The target is an iron-binding CDGSH zinc finger protein from Gammaproteobacteria.

Target sequence: MSQPNILTIRPDGPLQFEGDLTLQDADGNVLLQGNEAWLCRCGRSRDKPYCDGAHKHCGFTDPAVFEDTRGESLQSDSGHLTLIVKQNAMLLVKGPLTLVSRDGQSGSTRNRTALCRCGESKNKPFCDASHNACGFRG

Starting nanobody, numbered sequentially along the chain: QVQLVESGGGLVQVGGSLRLSCVVSGSYSSIRYIGWYRQAPGKRREMVADINGKGNTEYAGSVKGRFTISRDNAKKTSYLQMNNVKPEDTGVYYCRLIAGGFYWGQGTQVTVSS

Predicted complex (target, then binder):
Amino acid sequence: MSQPNILTIRPDGPLQFEGDLTLQDADGNVLLQGNEAWLCRCGRSRDKPYCDGAHKHCGFTDPAVFEDTRGESLQSDSGHLTLIVKQNAMLLVKGPLTLVSRDGQSGSTRNRTALCRCGESKNKPFCDASHNACGFRG
Amino acid sequence: QVQLVESGGGLVQVGGSLRLSCVVSGSYSSIRYIGWYRQAPGKRREMVADINGKGNTEYAGSVKGRFTISRDNAKKTSYLQMNNVKPEDTGVYYCRLIAGGFYWGQGTQVTVSS
């Protein structure tokens, strides 16, 4: 049960989580418990919060190049990762997480973070509250 | 701490073969991924090949069918077998480990000459 948690950020594509995961909605209902989740960050999936391939046809682009000025040393190499889907808002992530881009351009580590689901953040993959301005629903 | 040391780089003729090695040392937990990345002059680093703890592999389209990633857990070593090399394979090759954080090696130069 104690394996390192990874987020792989796919260029022009979804968030790929691997680890010891619980995904829940804002009310605390468990949506998924397991060791892998592919979550939408383009704002257009018809099966939110999950990726359904919509990013391929909705014009979503992001090279998955980022600099994490708020990166931090992991408090533990492994542990449980709780993913909370905030209604009409970000994905809140609690627990030790290694974040990498698929192509190796970027990486960081966090013990807690908030990730964009709406596709409009100017600081992708991280939330910058753009979901409020763009009227994101999901 | 965790250290990754690449070796095996050098000069190779177009169409030739080269084998890169990445030795992992230090204190680390279980490996989630180990992979190879490369950076050509004036270009951004790009993924070449990746292998996870279960042995599943993934390759960049530009090297699929020509390069093979493998690992030897007893020796804590990853290999990149480069066959039928092309001029566009020239660059510095880095290995990366993901095992509670991520770690890079120092790189090894591969130069493909005609």
């Amino acid at each position: 049960m104690s394996q390192p948690n990874i987020l792989t950020i796919r260029p022009d594509g979804p968030l790929q989580f691997e680890g010891d995961l619980t995904l829940q909605d804002a009310d605390g209902n468990v949506l998924l418990q397991g060791n892998e989740a592919w979550l939408c960050r383009c704002g257009r999936s018809r099966d939110k919060p999950y990726c359904d391939g919509a990013h391929k046809h909705c014009g979503f682009t992001d090279p998955a190049v980022f600099e994490d000025t708020r990166g931090e040393s992991l408090q533990s190499d492994s542990g449980h990762l709780t993913l909370i889907v905030k209604q009409n808002a970000m994905l809140l992530v609690k627990g030790p997480l290694t974040l990498v881009s698929r192509d190796g351009q970027s990486g960081s580590t966090r013990n807690r973070t908030a990730l964009c689901r709406c596709g409009e953040s100017k600081n992708k993959p991280f939330c910058d509250a753009s979901h409020n301005a763009c009227g994101f629903r999901g | 701490q965790v250290q990754l040391v690449e070796s095996g780089g050098g000069l190779v003729q177009v169409g030739g073969s080269l084998r890169l090695s990445c030795v992992v040392s230090g204190s680390y937990s279980s490996i989630r991924y180990i992979g190879w990345y490369r950076q050509a002059p004036g270009k951004r680093r790009e993924m070449v090949a990746d292998i996870n703890g279960k042995g599943n592999t993934e390759y960049a389209g530009s090297v699929k069918g020509r390069f093979t990633i493998s690992r030897d857990n007893a020796k804590k070593t990853s290999y990149l077998q480069m066959n039928n090399v092309k001029p566009e394979d020239t660059g510095v090759y880095y290995c990366r480990l993901i095992a509670g954080g991520f770690y890079w090696g120092q790189g090894t130069q591969v130069t493909v000459s005609s």

Every structure and binding outcome described here is a computed prediction rather than a measurement.

## Y33F

The first mutation removes the hydroxyl from Tyr33 in CDR1, which lies against target Ile6 and Glu18 and hydrogen-bonds to the latter. Predicted affinity is much lower than for the starting design, which remains the baseline. The mutant has no reliable binding pose, suggesting that the bond to the glutamate helps position the loop.

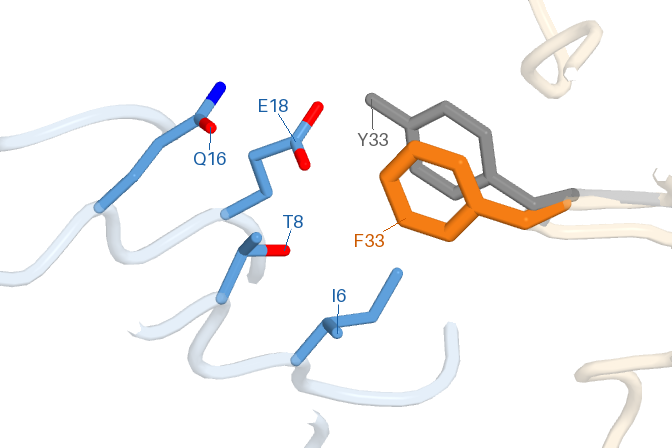
Y33F overlaid on the baseline pose near target Ile6 and Glu18, with the old side chain gray, the new one orange and target residues blue. These views use one predicted model apiece and draw its polar contacts as dashes; the text goes by what most predictions agree on, which may be fewer bonds.

## D50W/G100L

Asp50 in CDR2 forms a salt bridge with target Arg102, while Gly100 in CDR3 only grazes target Pro4, Leu74, Asp77 and Thr98. Enlarging both gives much lower predicted affinity and no dependable pose. The lost charge or crowding at either site could be responsible.

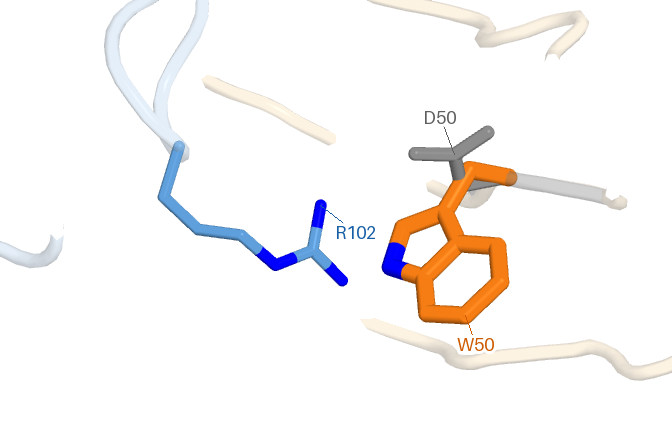
D50W overlaid on the baseline pose beside target Arg102.

## G100A

This mutation adds a methyl group to binder Gly100, at the fringe of target Pro4, Leu74, Asp77 and Thr98. Predicted affinity is much higher, and the mutant becomes the baseline. Ala100 rests against target Pro4 and Asp77. Elsewhere, binder Arg96 gains a hydrogen bond to the backbone of target Ser101, while binder Tyr33 leaves target Ile6. Alanine probably fills a small gap and restrains a loop that glycine leaves flexible.

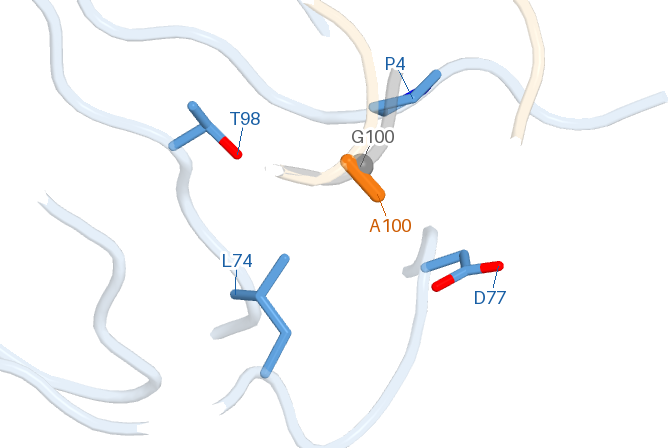
G100A among target Pro4, Leu74, Asp77 and Thr98.

## Y33W/D50P

Binder Tyr33 hydrogen-bonds to target Glu18, and binder Asp50 pairs with target Arg102. With both replaced, predicted affinity is far lower. No convincing complex emerges, plausibly because tryptophan cannot reproduce the hydroxyl's geometry, while proline removes a charge and may distort its strand.

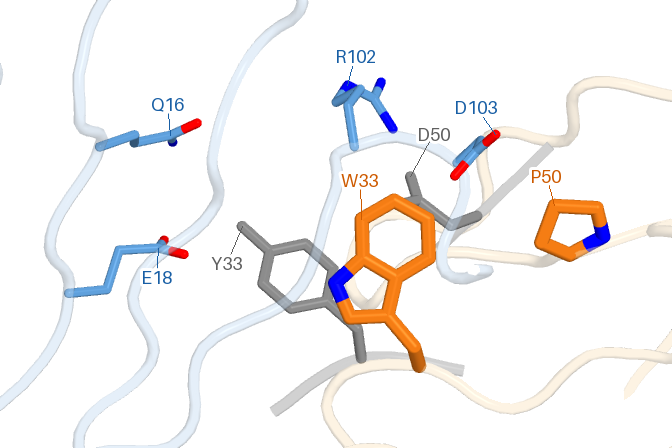
Y33W/D50P with target Gln16, Glu18, Arg102 and Asp103.

## I98L

Ile98 in CDR3 makes hydrophobic contact with Ile6 and Val100, both in target strands. Its isomer leucine gives much lower predicted affinity, and the mutant cannot be placed with confidence. Since size and hydrophobicity hardly change, this patch seems sensitive to where the side chain branches.

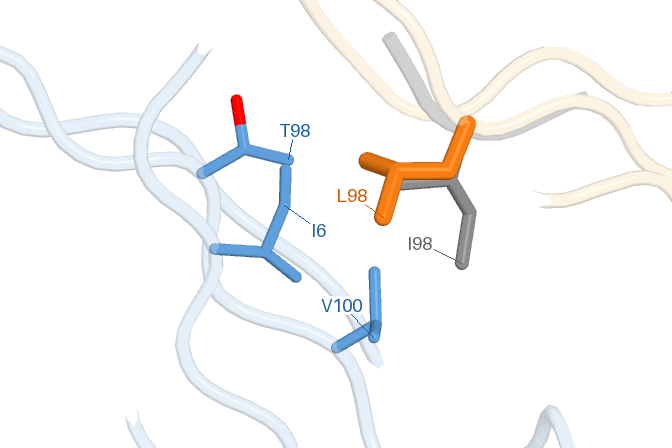
I98L overlaid on the baseline pose near target Ile6, Thr98 and Val100.

## S30P/N56R

Ser30 in CDR1 brushes the target's N-terminus from Met1 to Pro4, whereas Asn56 in CDR2 has no stable partner. Predicted affinity is higher, so both mutations join G100A in the baseline. Binder Pro30 settles against target Met1 and Pro4, and the backbone of binder Ala99 gains a hydrogen bond to target Thr98. Binder Arg56 still makes no lasting contact. The rigid, nonpolar proline ring is therefore the likelier contributor, although neither mutation is tested alone.

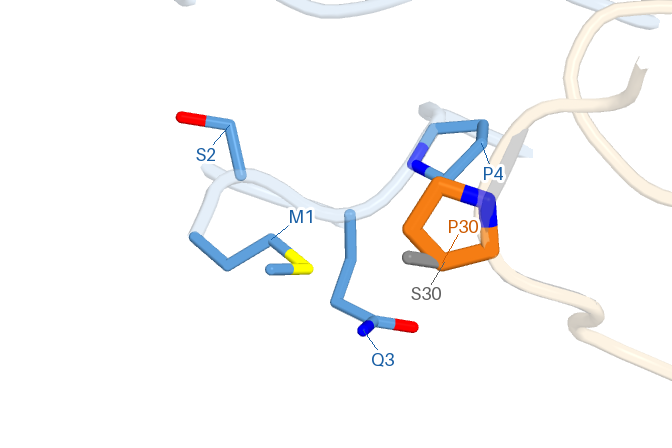
S30P beside target Met1, Ser2, Gln3 and Pro4.

## P30W/F102N

Binder Pro30 touches target Met1 and Pro4, and Phe102 in CDR3 covers target Thr98, Val100, Gly107 and Ser108. This mutant has much lower predicted affinity, and its pose is uncertain. Asparagine probably cannot cover the strands as an aromatic ring does, and tryptophan may fit poorly beside the target's N-terminus.

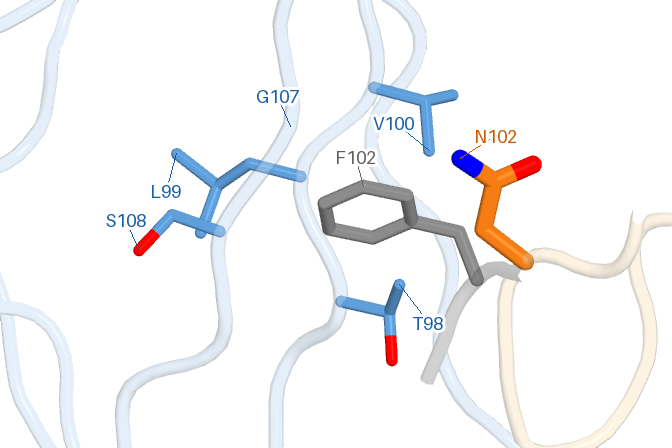
F102N against target Thr98, Val100, Gly107 and Ser108.

## R32H/E58D

Arg32 in CDR1 stretches across target Gln3, Pro4, Ile6 and Glu18, hydrogen-bonding to the Pro4 backbone. Glu58 in CDR2 forms salt bridges with target Arg10 and Arg102. Predicted affinity is lower when both are shortened. His32 has no stable contact, and Asp58 keeps only the bridge to target Arg102. Binder Pro30 and Ala100 also lose target Pro4, which binder Ile31 now touches. Insufficient reach at either mutated position could explain the decline.

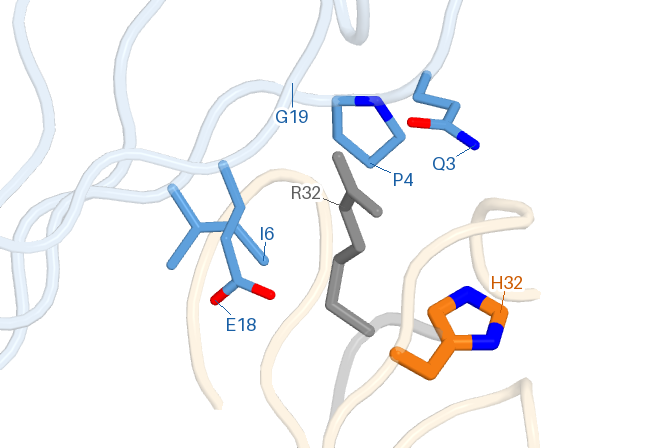
R32H near target Gln3, Pro4, Ile6 and Glu18.

## R32K/R96V

Binder Arg32 spans the target's N-terminal segment and Glu18, while Arg96 in CDR3 lies on target Val100 and hydrogen-bonds to the Ser101 backbone. Replacing both leaves predicted affinity much lower, with no trustworthy pose. Lysine keeps the charge but lacks the flat guanidinium group, and valine has no side-chain donor, so either may weaken the interface.

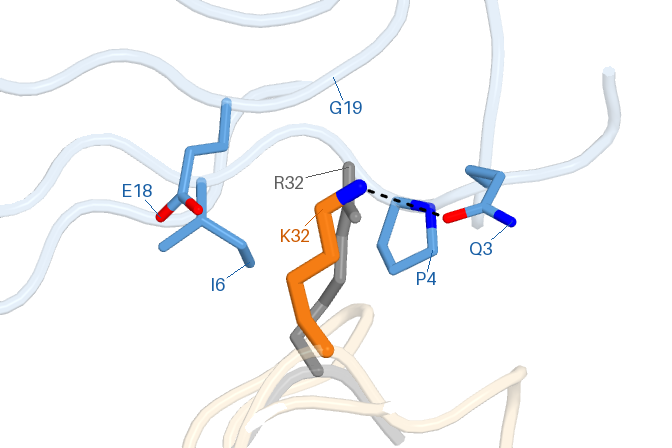
R32K with target Gln3, Pro4, Ile6 and Glu18.

## A100G/G101P

In CDR3, Ala100 contacts target Pro4 and Asp77, and the backbone of neighbouring Gly101 hydrogen-bonds to target Thr98. Predicted affinity is far lower for this mutant. The bond to Thr98 shifts to binder Gly100, and Pro101 meets target Leu74. CDR1 gains some contacts, but its Pro30 and Arg32 no longer lie against target Pro4, and binder Arg96 leaves target Val100. Undoing G100A probably accounts for part of the loss, and proline may also reshape the loop.

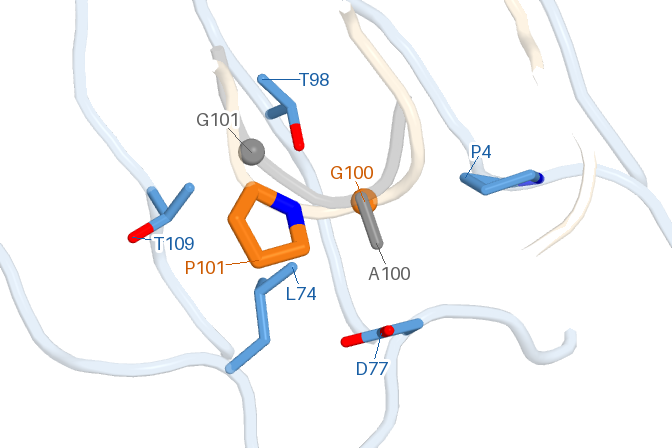
A100G/G101P among target Pro4, Leu74, Asp77 and Thr98.

## R96K

Here binder Arg96, which engages target Val100 and the Ser101 backbone, changes alone. The result is lower predicted affinity. Lys96 only skims target Val100, Ser101 and Gly104, which suggests that arginine's length and hydrogen-bonding geometry matter beyond its charge.

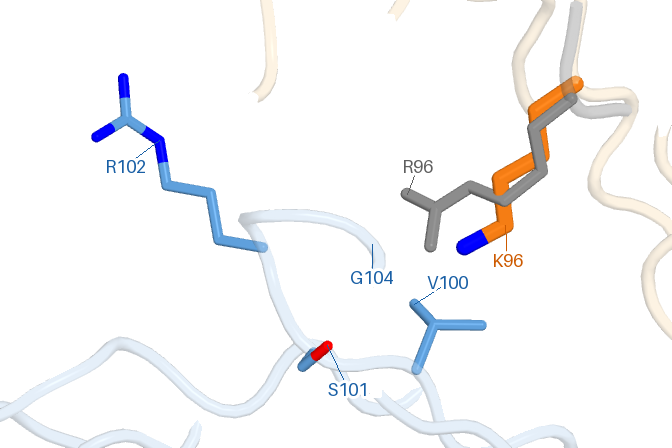
R96K beside target Val100, Ser101 and Gly104.

## A100G/F102N

Binder Ala100 sits against target Pro4 and Asp77, and binder Phe102 over the strands around target Val100. Predicted affinity is much lower with both made smaller. No pose is well defined, consistent with a loss of nonpolar contact at both CDR3 sites.

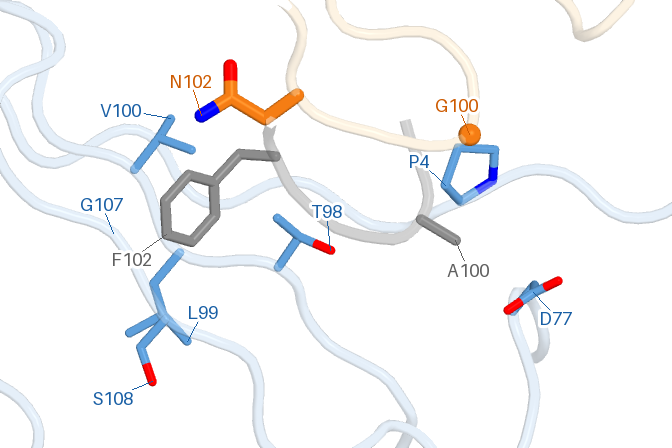
A100G/F102N with target Pro4, Asp77, Thr98, Val100 and Ser108.

## R32H/Y33N

The CDR1 neighbours Arg32 and Tyr33 both contact target Glu18, and the arginine also reaches target Gln3, Pro4 and Ile6. Mutating them together lowers predicted affinity. His32 retains only target Ile6, Asn33 finds no consistent partner, and binder Pro30 and Ala100 lose target Pro4. Both new side chains are probably too short. The contacts do not explain why the penalty is milder than for Y33F.

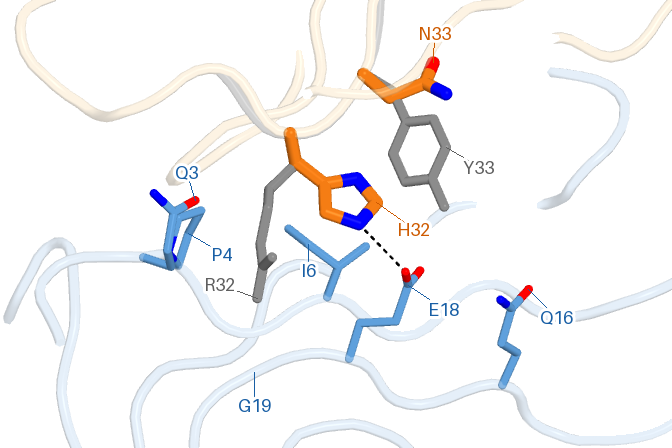
R32H/Y33N near target Gln3, Pro4, Ile6 and Glu18.

## A99V

Ala99 in CDR3 hydrogen-bonds through its backbone to target Thr98. With valine, predicted affinity is essentially unchanged, and the baseline keeps alanine. Val99 makes only glancing contact with target Pro4, Ile6 and Thr98, so neither the added bulk nor the former bond appears decisive.

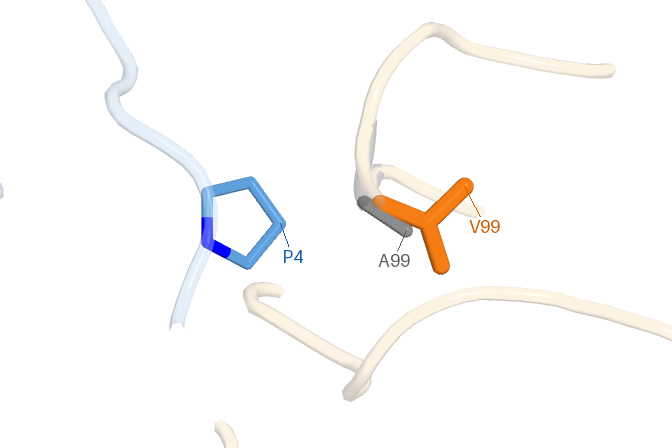
A99V beside target Pro4.

## S29V/F102R

Ser29 in CDR1 touches target Asp77, while binder Phe102 covers target Thr98, Val100, Gly107 and Ser108. Much lower predicted affinity follows, and the binding mode is unresolved. Arginine may be ill suited to this uncharged patch, and valine to an acidic neighbour, but their effects cannot be separated.

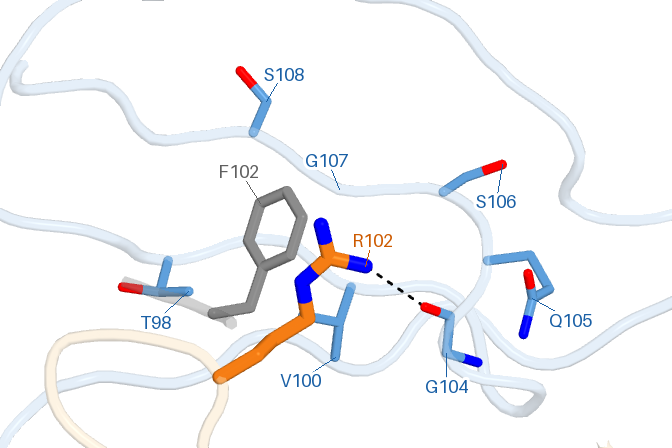
F102R against target Thr98, Val100, Gly107 and Ser108.

## R32H/I98Y

Binder Arg32 and Ile98 converge on target Ile6, the former also reaching target Gln3, Pro4 and Glu18, the latter target Val100. The mutant's predicted affinity is far lower. It has no credible pose, unlike the other mutants carrying R32H, which hints that tyrosine crowds a site where even leucine fits poorly.

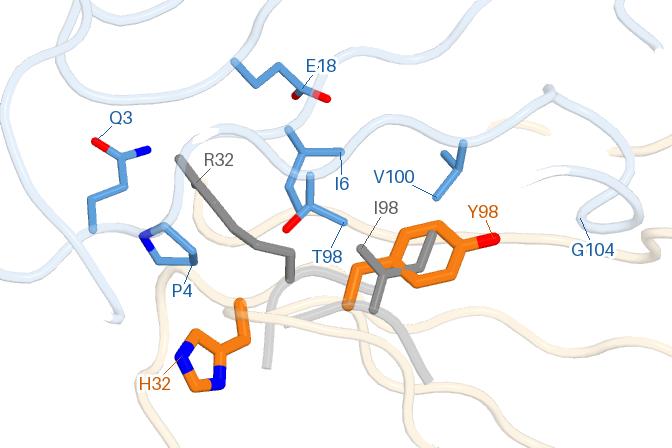
R32H/I98Y with target Pro4, Ile6, Glu18 and Val100.

## F102S

This mutation removes the ring of binder Phe102 from target Thr98, Val100, Gly107 and Ser108. Predicted affinity is lower. Ser102 scarcely reaches target Thr98 and Val100, and a new hydrogen bond from binder Arg96 to the backbone of target Ser106 apparently does not compensate. The ring thus seems to contribute, although the larger losses with asparagine or arginine here may partly reflect their accompanying mutations.

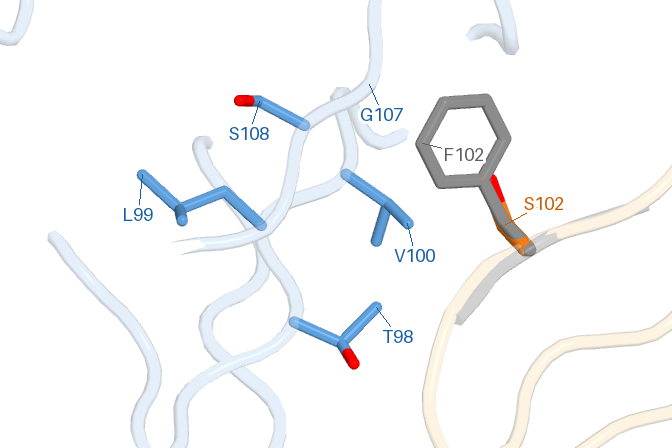
F102S near target Thr98, Val100, Gly107 and Ser108.

## What the target asks of a binder

The best design is S30P/N56R/G100A, with a confidently modelled interface and much higher predicted affinity than the starting nanobody.

Final sequence: QVQLVESGGGLVQVGGSLRLSCVVSGSYSPIRYIGWYRQAPGKRREMVADINGKGRTEYAGSVKGRFTISRDNAKKTSYLQMNNVKPEDTGVYYCRLIAAGFYWGQGTQVTVSS

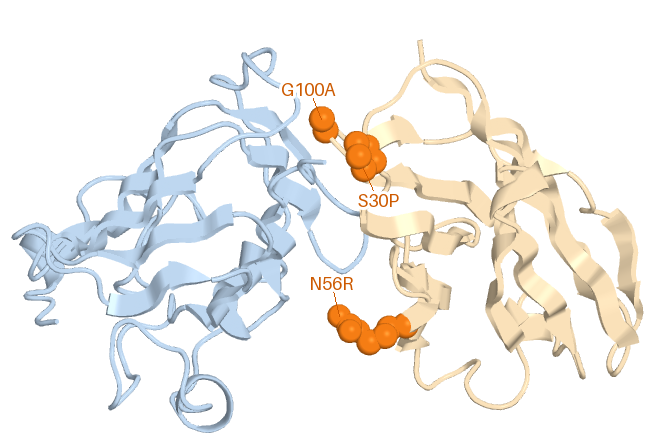
The final complex, with the target pale blue, the binder pale orange and the S30P/N56R/G100A side chains as orange spheres.

The predictions favor a CDR3 that closely fits the strand surface around target Ile6, Thr98 and Val100. On the binder, this means β-branched Ile98, aromatic Phe102 and an Arg96 long enough to reach the target backbone. The clearest gain comes from binder Ala100, whose small side chain meets target Pro4 and Asp77. Binder position 99 accepts alanine or valine.

In CDR1, they favor the Tyr33 hydroxyl for target Glu18. Paired mutations give less direct support for a long Arg32 and a compact Pro30 against the target's N-terminus, and for Glu58 in CDR2 bridging target Arg10 and Arg102. Framework residues Tyr37, Arg44, Arg45, Met47 and Trp104 contact the target loop from Arg102 to Gln105, but remain untested.

The predictions disfavor shortening the contacting side chains, returning binder position 100 to glycine, and the mutants that introduce bulky aromatics. Even the conservative Y33F, I98L and R96K each lower predicted affinity, so this target appears to require specific shapes and hydrogen-bond geometry as well as suitable charge and hydrophobicity.